Interviewer: The target is a BRCT domain-containing protein from Candidatus Zambryskibacteria, and the site spans helices, strands and the loops between them.

The target sequence is: MARSIIDWFADKENKKLFARLLKQIHILPVQSRASDRGALMGKSFVLTGTLEGMSREEAKEKIRELGGKVHESVSKNTDYVIYGRDPGEKFDKAKKLEVRILNEKEFSNMLG

The starting binder, an antibody Fv, is: VH: DVHLQESGPGLVKPSQSLSLTCYVTGYSITGNGEWTWIRQFPGNKLEWMGYIDVIDYTAYNPSLKNRISITRDTSKNQFFLKLNSVTAEDTASYYCAARINLNGVRRKYWGQGTTLTVSS VL: QIVLTQSPAIMSASPGEKVTLTCSASSTSIDSFFYWYQQKPGSSPKLWIYSTSNLASGVPARFSGSGSGTSYSLTISSLEAEDGASYFCHQDYFSYSTFGGGTKLEIK

Folding the sequences together gives this model.
Amino acid sequence: MARSIIDWFADKENKKLFARLLKQIHILPVQSRASDRGALMGKSFVLTGTLEGMSREEAKEKIRELGGKVHESVSKNTDYVIYGRDPGEKFDKAKKLEVRILNEKEFSNMLG
Amino acid sequence: DVHLQESGPGLVKPSQSLSLTCYVTGYSITGNGEWTWIRQFPGNKLEWMGYIDVIDYTAYNPSLKNRISITRDTSKNQFFLKLNSVTAEDTASYYCAARINLNGVRRKYWGQGTTLTVSS
Amino acid sequence: QIVLTQSPAIMSASPGEKVTLTCSASSTSIDSFFYWYQQKPGSSPKLWIYSTSNLASGVPARFSGSGSGTSYSLTISSLEAEDGASYFCHQDYFSYSTFGGGTKLEIK
């Protein structure tokens, strides 16, 4: 059973046919990635300053819902710092460590 | 040992799309990186075009926004540039590049560059 | 968009001289995201200085970088023949990045 499926997908023409089929249909995430933890899985965030379009707690929840982690301090392993109005020491530390800094609009675009 | 190598057609006719591939070795593009395209015009001016990152977030130069697309194929460890509706002004050397976090150190890598000419 | 302006476009100097290349930014908020690249003919640009003042690996100690706000410079304390190249300033602030127009340093 499993060997026959492997053999089918090993054929170049079958791979090509399958790829074309995927372009014509929409596969739900649960079917293609049952273990999908979210679009931000494994990524760490720090928030600083005041956001205009959402509270900091709303932003943290959105990040966590997509599998991201939120920390209270910037480290060399922080992936993104999201900044709002009047950002403090976290913004300066992100600059020093060359962590990618996103404003609220860019963050909203990331959330999709 | 991260290595980036561009590949493309060399020549494209006006009004068509240019398409370039960046082959990445020595590092997985599913890792922590900003997979970037930069071009250099005749006369040496450099222009940052945009990047794609590990979560498929893209950022594009506003001057190219309606013509540019950067995508990746993680199974091939490659990322791509597509630029639509090209003119002679798009003739340049095209570089793929990356900013990668290696143990807390952000390092920048550049490919060798490939020349692309837009001509009839 | 932050505009980076480098002048002059071409500079000539002799071995042993102190050389300073300048780059002006249209905005003051780029300090740690400011870079210099060296490029020789036929090669891709190489990262030379990062975060305004830190030398990239392999860069000779005669090079230094400084600046803040809107004014940045690359200094060569005693010019060597091998330093002839084009030098580009670069900012990578937020998601958008720009380059200066470059200064070609010619050795007399």

How do the two meet?

Designer: The structures and outcomes here are all computed, with nothing measured. H: and L: mark the binder's heavy and light chains, each numbered sequentially, and target residues have no prefix. At the start, CDR-H2 lies against L40, K43 and M110, while CDR-H3 hydrogen-bonds to the backbone of K76, T78 and E98. The light chain covers Y83, K95 and I101, and both H:E34 and L:D92 form salt bridges with R100.

Interviewer: We'll call the best design so far the template. What does H:D56G do to it?

Designer: That design scores below the template. H:D56, in CDR-H2, has no lasting contact with the target, yet the glycine variant cannot be placed with confidence. The contacts don't explain this, though glycine may make the loop too flexible.

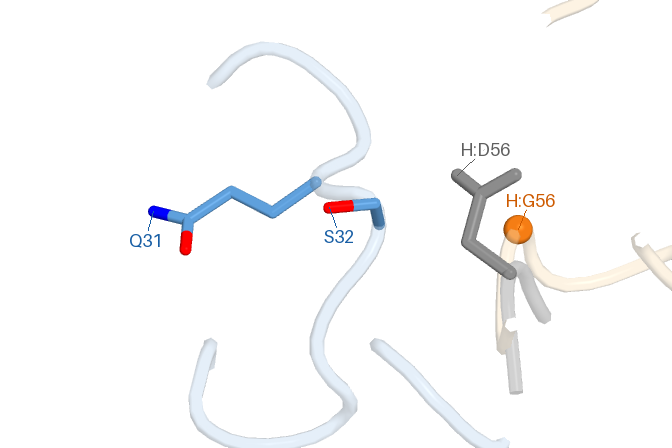
H:D56G near target Q31 and S32, with the old side chain in gray, the new in orange and target residues in blue. Here and below, any dashes link polar atoms that lie close in one sampled model; a bond that most other predictions lack is treated as absent in the text.

Interviewer: What about H:N32H, H:R106L and L:Y50H together?

Designer: They score below the template, with no reliable binding pose. Beforehand, H:N32 hydrogen-bonds to D79, L:Y50 grazes E98, and H:R106 bonds to the backbone of K76, T78 and E98. A leucine side chain cannot make those bonds, but any of the three mutations could be responsible.

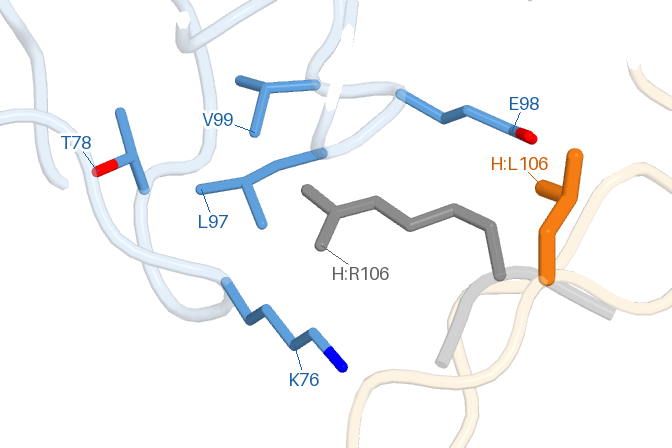
H:R106L with target K76, T78, E98 and V99.

Interviewer: And H:N101F?

Designer: It also scores below the template. H:N101, in CDR-H3, brushes K76 and N77, and with phenylalanine the pose becomes uncertain. A large hydrophobic ring probably suits this polar target loop poorly.

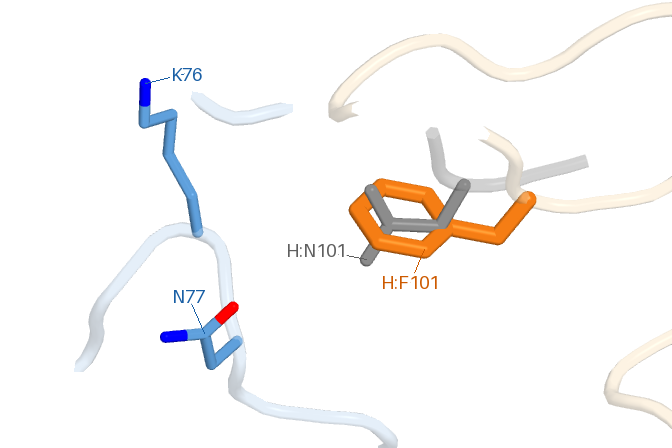
H:N101F beside target K76 and N77.

Interviewer: How do H:V54F, L:D92S and L:Y93G fare?

Designer: This design scores above the template and replaces it. In CDR-H2, valine rests against K43, whereas phenylalanine also reaches D79 and Y80, plausibly filling that surface better. In CDR-L3, L:S92 gives up the salt bridge to R100 but keeps its backbone hydrogen bond, and L:G93 grazes R100 where tyrosine grazed F91. L:I30 also takes over from L:F33 against K95. The gain belongs to the mutations as a group.

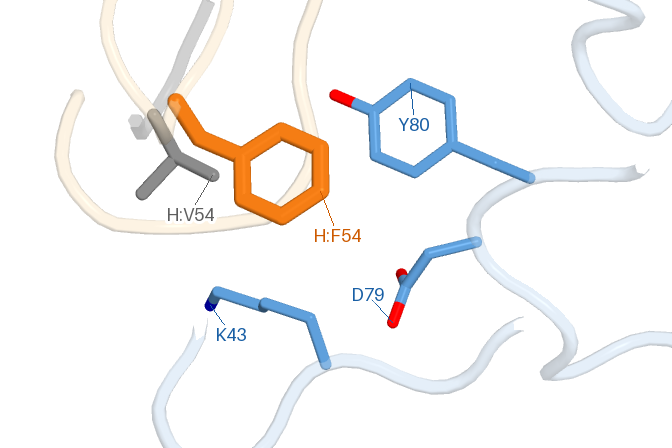
H:V54F with target K43, D79 and Y80.

Interviewer: What happens with H:R106S?

Designer: The score falls far below the new template's. Arginine reaches from CDR-H3 to the backbone of K76 and T78 and lies against V99. Serine is presumably too short to span that gap, and no dependable pose emerges.

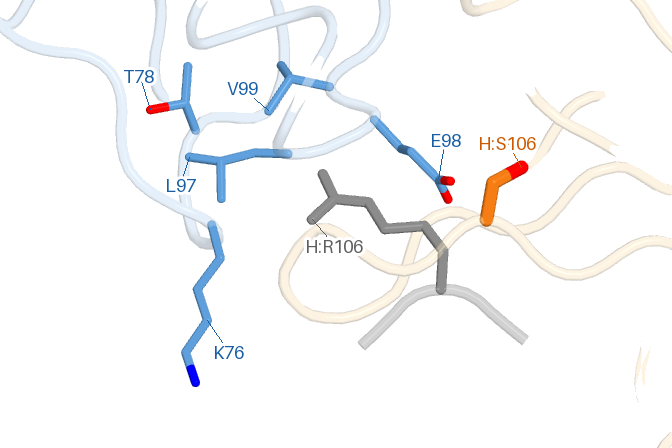
H:R106S with target K76, T78, E98 and V99.

Interviewer: Suppose we combine H:F54K, H:R99E and L:I30D.

Designer: That scores far below the template, and its placement is unreliable. Lysine replaces the ring beside K43 with a like charge, aspartate replaces the hydrophobic side chain on K95, and glutamate removes the arginine that bonds to the E98 backbone. Each could hurt, and this design doesn't separate them.

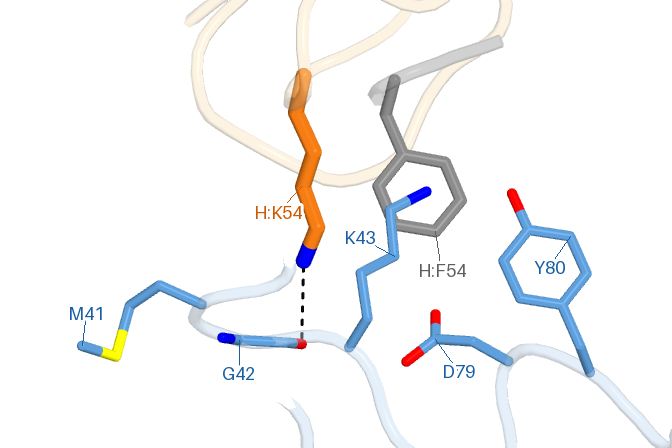
H:F54K with target K43, D79 and Y80.

Interviewer: And H:R99E alone?

Designer: It too scores far below the template, without a trustworthy pose. H:R99 sits close to R100, so reversing its charge might look attractive. But glutamate cannot donate a hydrogen bond to the E98 backbone, and may be repelled by that residue's acidic side chain.

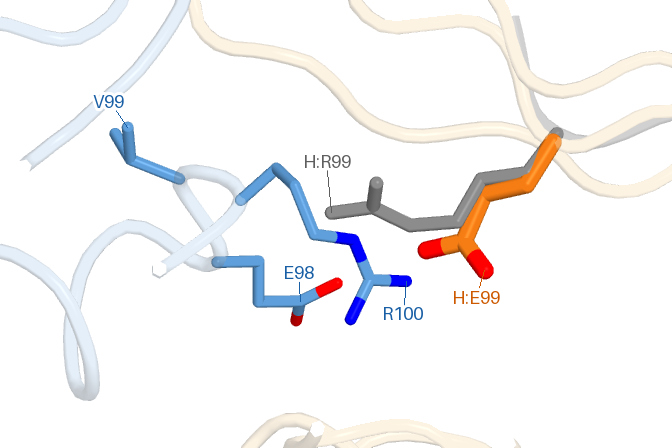
H:R99E laid onto the template's pose, with target E98, V99 and R100.

Interviewer: Where does H:R106W land?

Designer: Below the template. Tryptophan lies against E98 and hydrogen-bonds to its backbone, but arginine's bonds to K76 and T78 and its contact with V99 disappear. The new contacts apparently don't repay the loss.

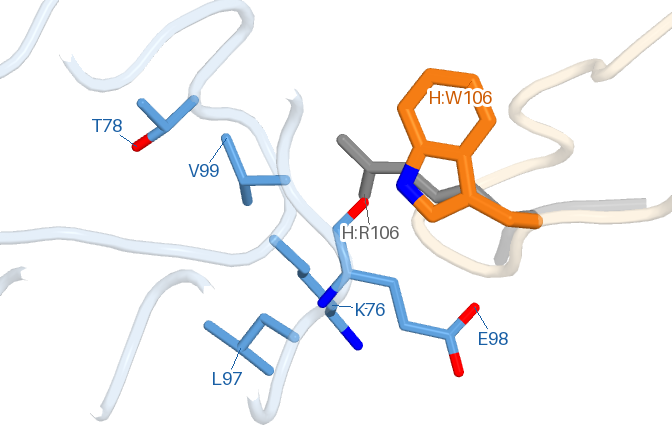
H:R106W with target K76, T78, E98 and V99.

Interviewer: What about H:F54V, L:S32I and L:S92D?

Designer: Together they score far below the template, leaving the pose unresolved. Two mutations restore starting residues, removing the ring on K43, D79 and Y80 and returning an acid beside R100. The other puts a bulkier side chain in CDR-L1, where L:S32 touches K95 and bonds to its backbone. Crowding there is possible, but the causes are entangled.

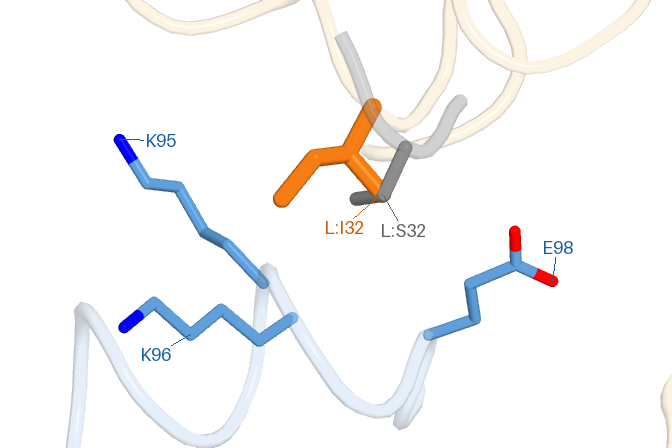
L:S32I with target K95, K96 and E98.

Interviewer: How does H:N101E compare?

Designer: It scores far below the template. An acid near K76 might seem complementary, yet asparagine's light contact with K76 and N77 gives way to an uncertain pose. Since phenylalanine also loses here, the position may prefer a small, neutral side chain.

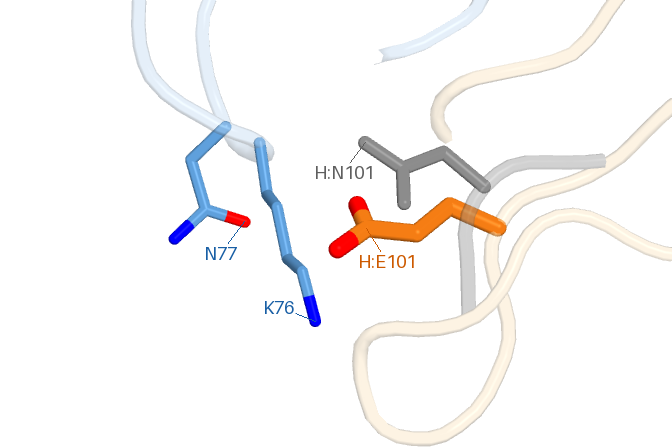
H:N101E laid onto the template's pose, with target K76 and N77.

Interviewer: What do H:L102I, H:N103D and H:R106Y do in CDR-H3?

Designer: They score above the template, and all are carried forward. H:102 has no stable contact either way, and H:D103 loses asparagine's faint touch on N77. Tyrosine rests on E98, giving up arginine's backbone bonds. Meanwhile L:I30 gains F91, and L:F94 gains I101 and L102. The binder may be settling into better light-chain packing, though no single mutation can take the credit.

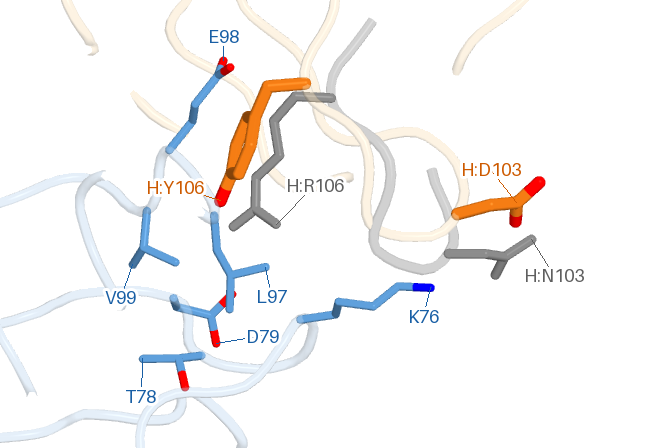
H:R106Y and H:N103D with target K76, T78, D79, E98 and V99.

Interviewer: And H:F54Q, H:Y106M and L:Y96H?

Designer: The result scores below the template. Packing thins to glancing contact at each position: H:54 against K43, D79 and Y80, H:106 against E98, and L:96 against E106. L:F33 also comes off R100. This suggests that the larger rings supply useful surface, without showing which matters most.

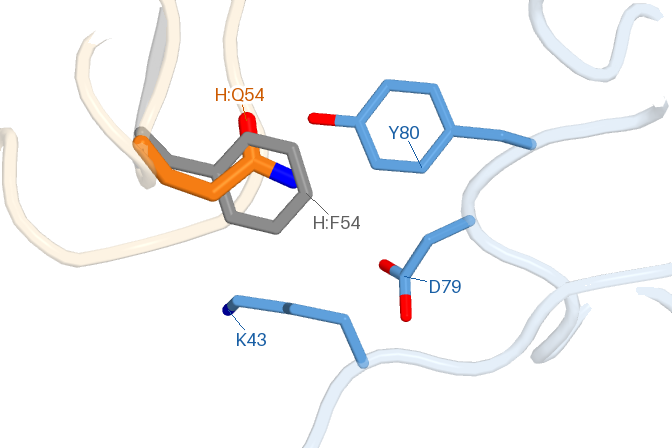
H:F54Q with target K43, D79 and Y80.

Interviewer: What does H:F54V do by itself?

Designer: It puts the design far below the template. Without the ring against K43, D79 and Y80, there is no convincing pose. This isolates phenylalanine's value in the current template, probably because valine cannot cover the lysine's hydrocarbon stem and reach the tyrosine as well.

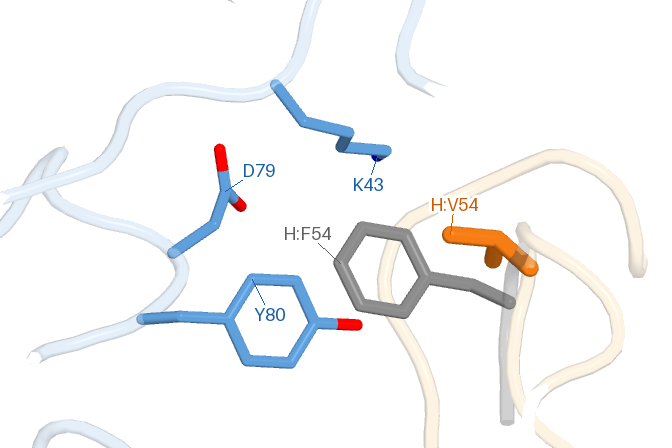
H:F54V with target K43, D79 and Y80.

Interviewer: How about H:R99Q?

Designer: That scores far below the template and cannot be placed reliably. Glutamine removes the like charge beside R100 and can still donate hydrogen bonds, but it is shorter. Taken with the glutamate result, this suggests that engaging E98 needs arginine's reach, its charge, or both.

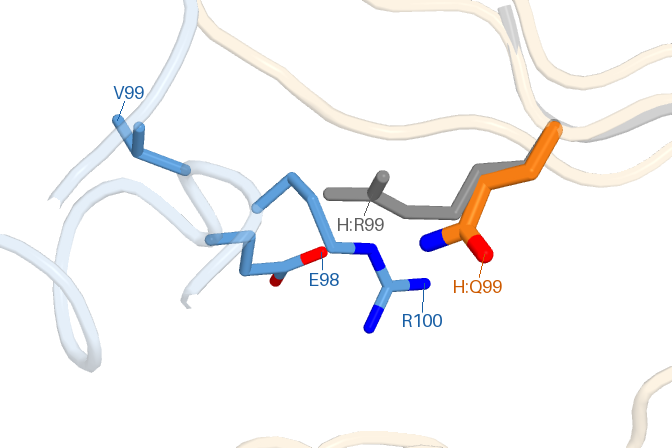
H:R99Q laid onto the template's pose, with target E98, V99 and R100.

Interviewer: What comes of H:Y106W?

Designer: A score far below the template's. Tryptophan keeps the packing on E98 and adds a hydrogen bond to its backbone, while L:F33 gains V99. Those contacts don't account for the drop, though the larger ring may fit awkwardly.

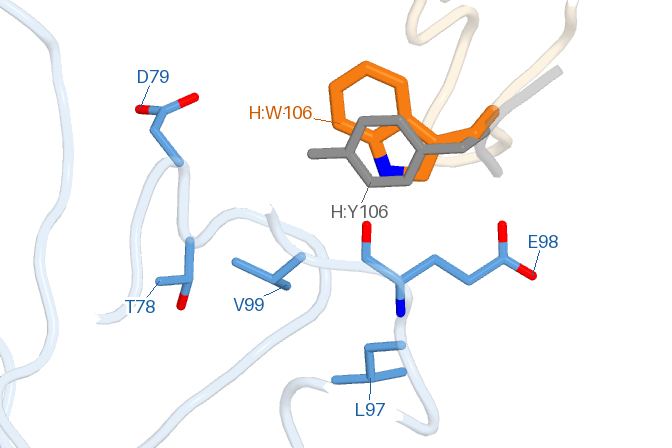
H:Y106W with target T78, D79, E98 and V99.

Interviewer: And H:D53N?

Designer: It scores far above the template and takes its place. Aspartate in CDR-H2 hydrogen-bonds to Y80, whereas asparagine only skims Y80 and M110. Around it, H:N32 gains packing on D79, H:F54 trades D79 for L40, and H:Y57 reaches R33, while H:I55 leaves K43 and Y80. A neutral amide may be less costly to bury than a carboxylate, letting the loop settle differently.

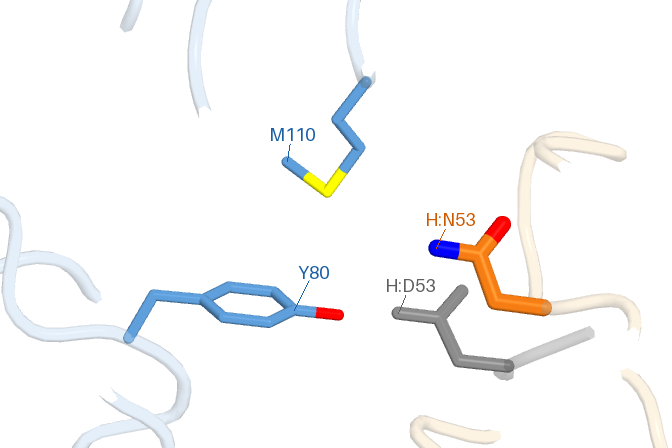
H:D53N with target Y80 and M110.

Interviewer: What does H:N53M give?

Designer: That design ends up far below the template. Methionine packs against Y80, and there are gains elsewhere, including H:F54 on M110 and L:F94 on Y83. However, H:Y57 loses R33, and H:N101 and H:Y106 lose the hydrogen bonds they make in the template to the backbone of K76 and T78, respectively. The longer side chain may shift the heavy chain away from those contacts.

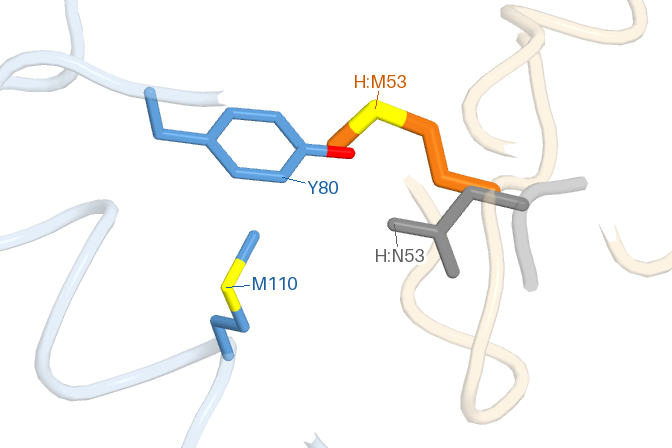
H:N53M with target Y80 and M110.

Interviewer: How does L:S29W fare?

Designer: It scores above the template and is kept. Neither residue at this CDR-L1 position makes a steady target contact, so the effect is presumably indirect. L:I30 moves from K95 to Y83 and F91, and H:R99 gains packing on R100, while L:S32 loses its packing on K95 and L:F33 on R100. Tryptophan may reshape the loop, but the contacts leave the cause open.

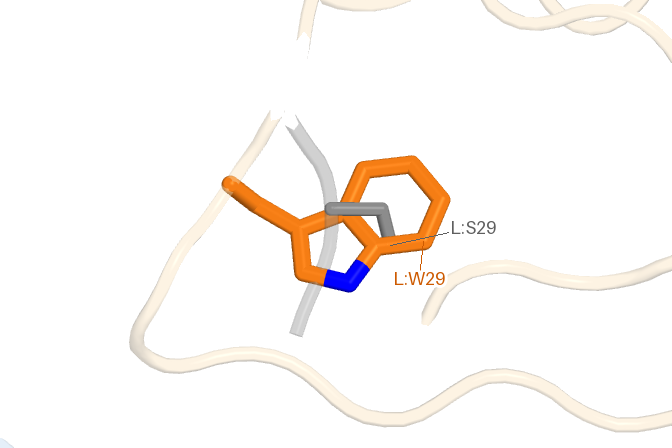
L:S29W, with no target residue close enough to be drawn.

Interviewer: Which design is best overall?

Designer: That one, which scores far above the start and has a confidently predicted interface. It carries H:D53N, H:V54F, H:L102I, H:N103D, H:R106Y, L:S29W, L:D92S and L:Y93G.

Its sequence is: VH: DVHLQESGPGLVKPSQSLSLTCYVTGYSITGNGEWTWIRQFPGNKLEWMGYINFIDYTAYNPSLKNRISITRDTSKNQFFLKLNSVTAEDTASYYCAARINIDGVYRKYWGQGTTLTVSS VL: QIVLTQSPAIMSASPGEKVTLTCSASSTWIDSFFYWYQQKPGSSPKLWIYSTSNLASGVPARFSGSGSGTSYSLTISSLEAEDGASYFCHQSGFSYSTFGGGTKLEIK

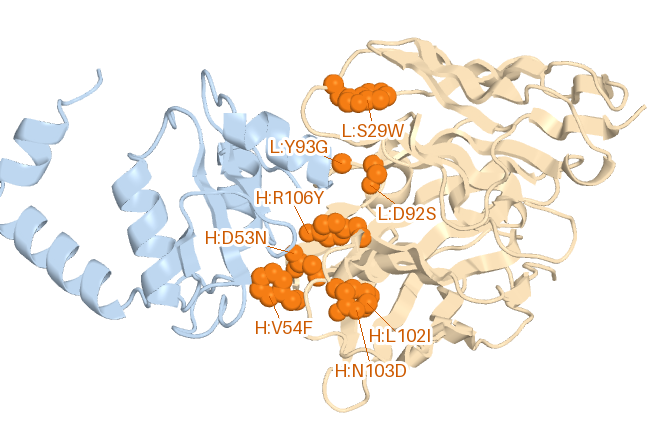
The final complex, with the target in pale blue, the binder in pale orange and side chains that differ from the start as orange spheres.

Interviewer: So what does this target want from a binder?

Designer: In CDR-H2, the predictions favor phenylalanine at H:54 against L40, K43 and Y80, beside a small neutral amide at H:53. H:I55 and H:Y57 extend that packing to R33. In CDR-H3, they favor residues that hydrogen-bond to the target's backbone: arginine at H:99 for E98, asparagine at H:101 for K76, and tyrosine at H:106 for T78, with its ring on E98 and V99.

The modelled interface also holds R100 with H:E34 and L:S92, and E98 with L:Y35 and L:S51. Hydrophobic packing comes from L:I30 on Y83 and F91, L:F33 on K95 and V99, and L:F94 on Y80, L102 and M110, although none of these binder positions is tested alone.

The predictions argue against shrinking H:F54, replacing H:R99 just to relieve a like charge, or introducing glycine at H:56. They also disfavor aspartate or methionine at H:53, phenylalanine or glutamate at H:101, and serine or tryptophan at H:106. An added local contact can accompany a worse design, so they favor side chains whose size and charge suit the whole interface.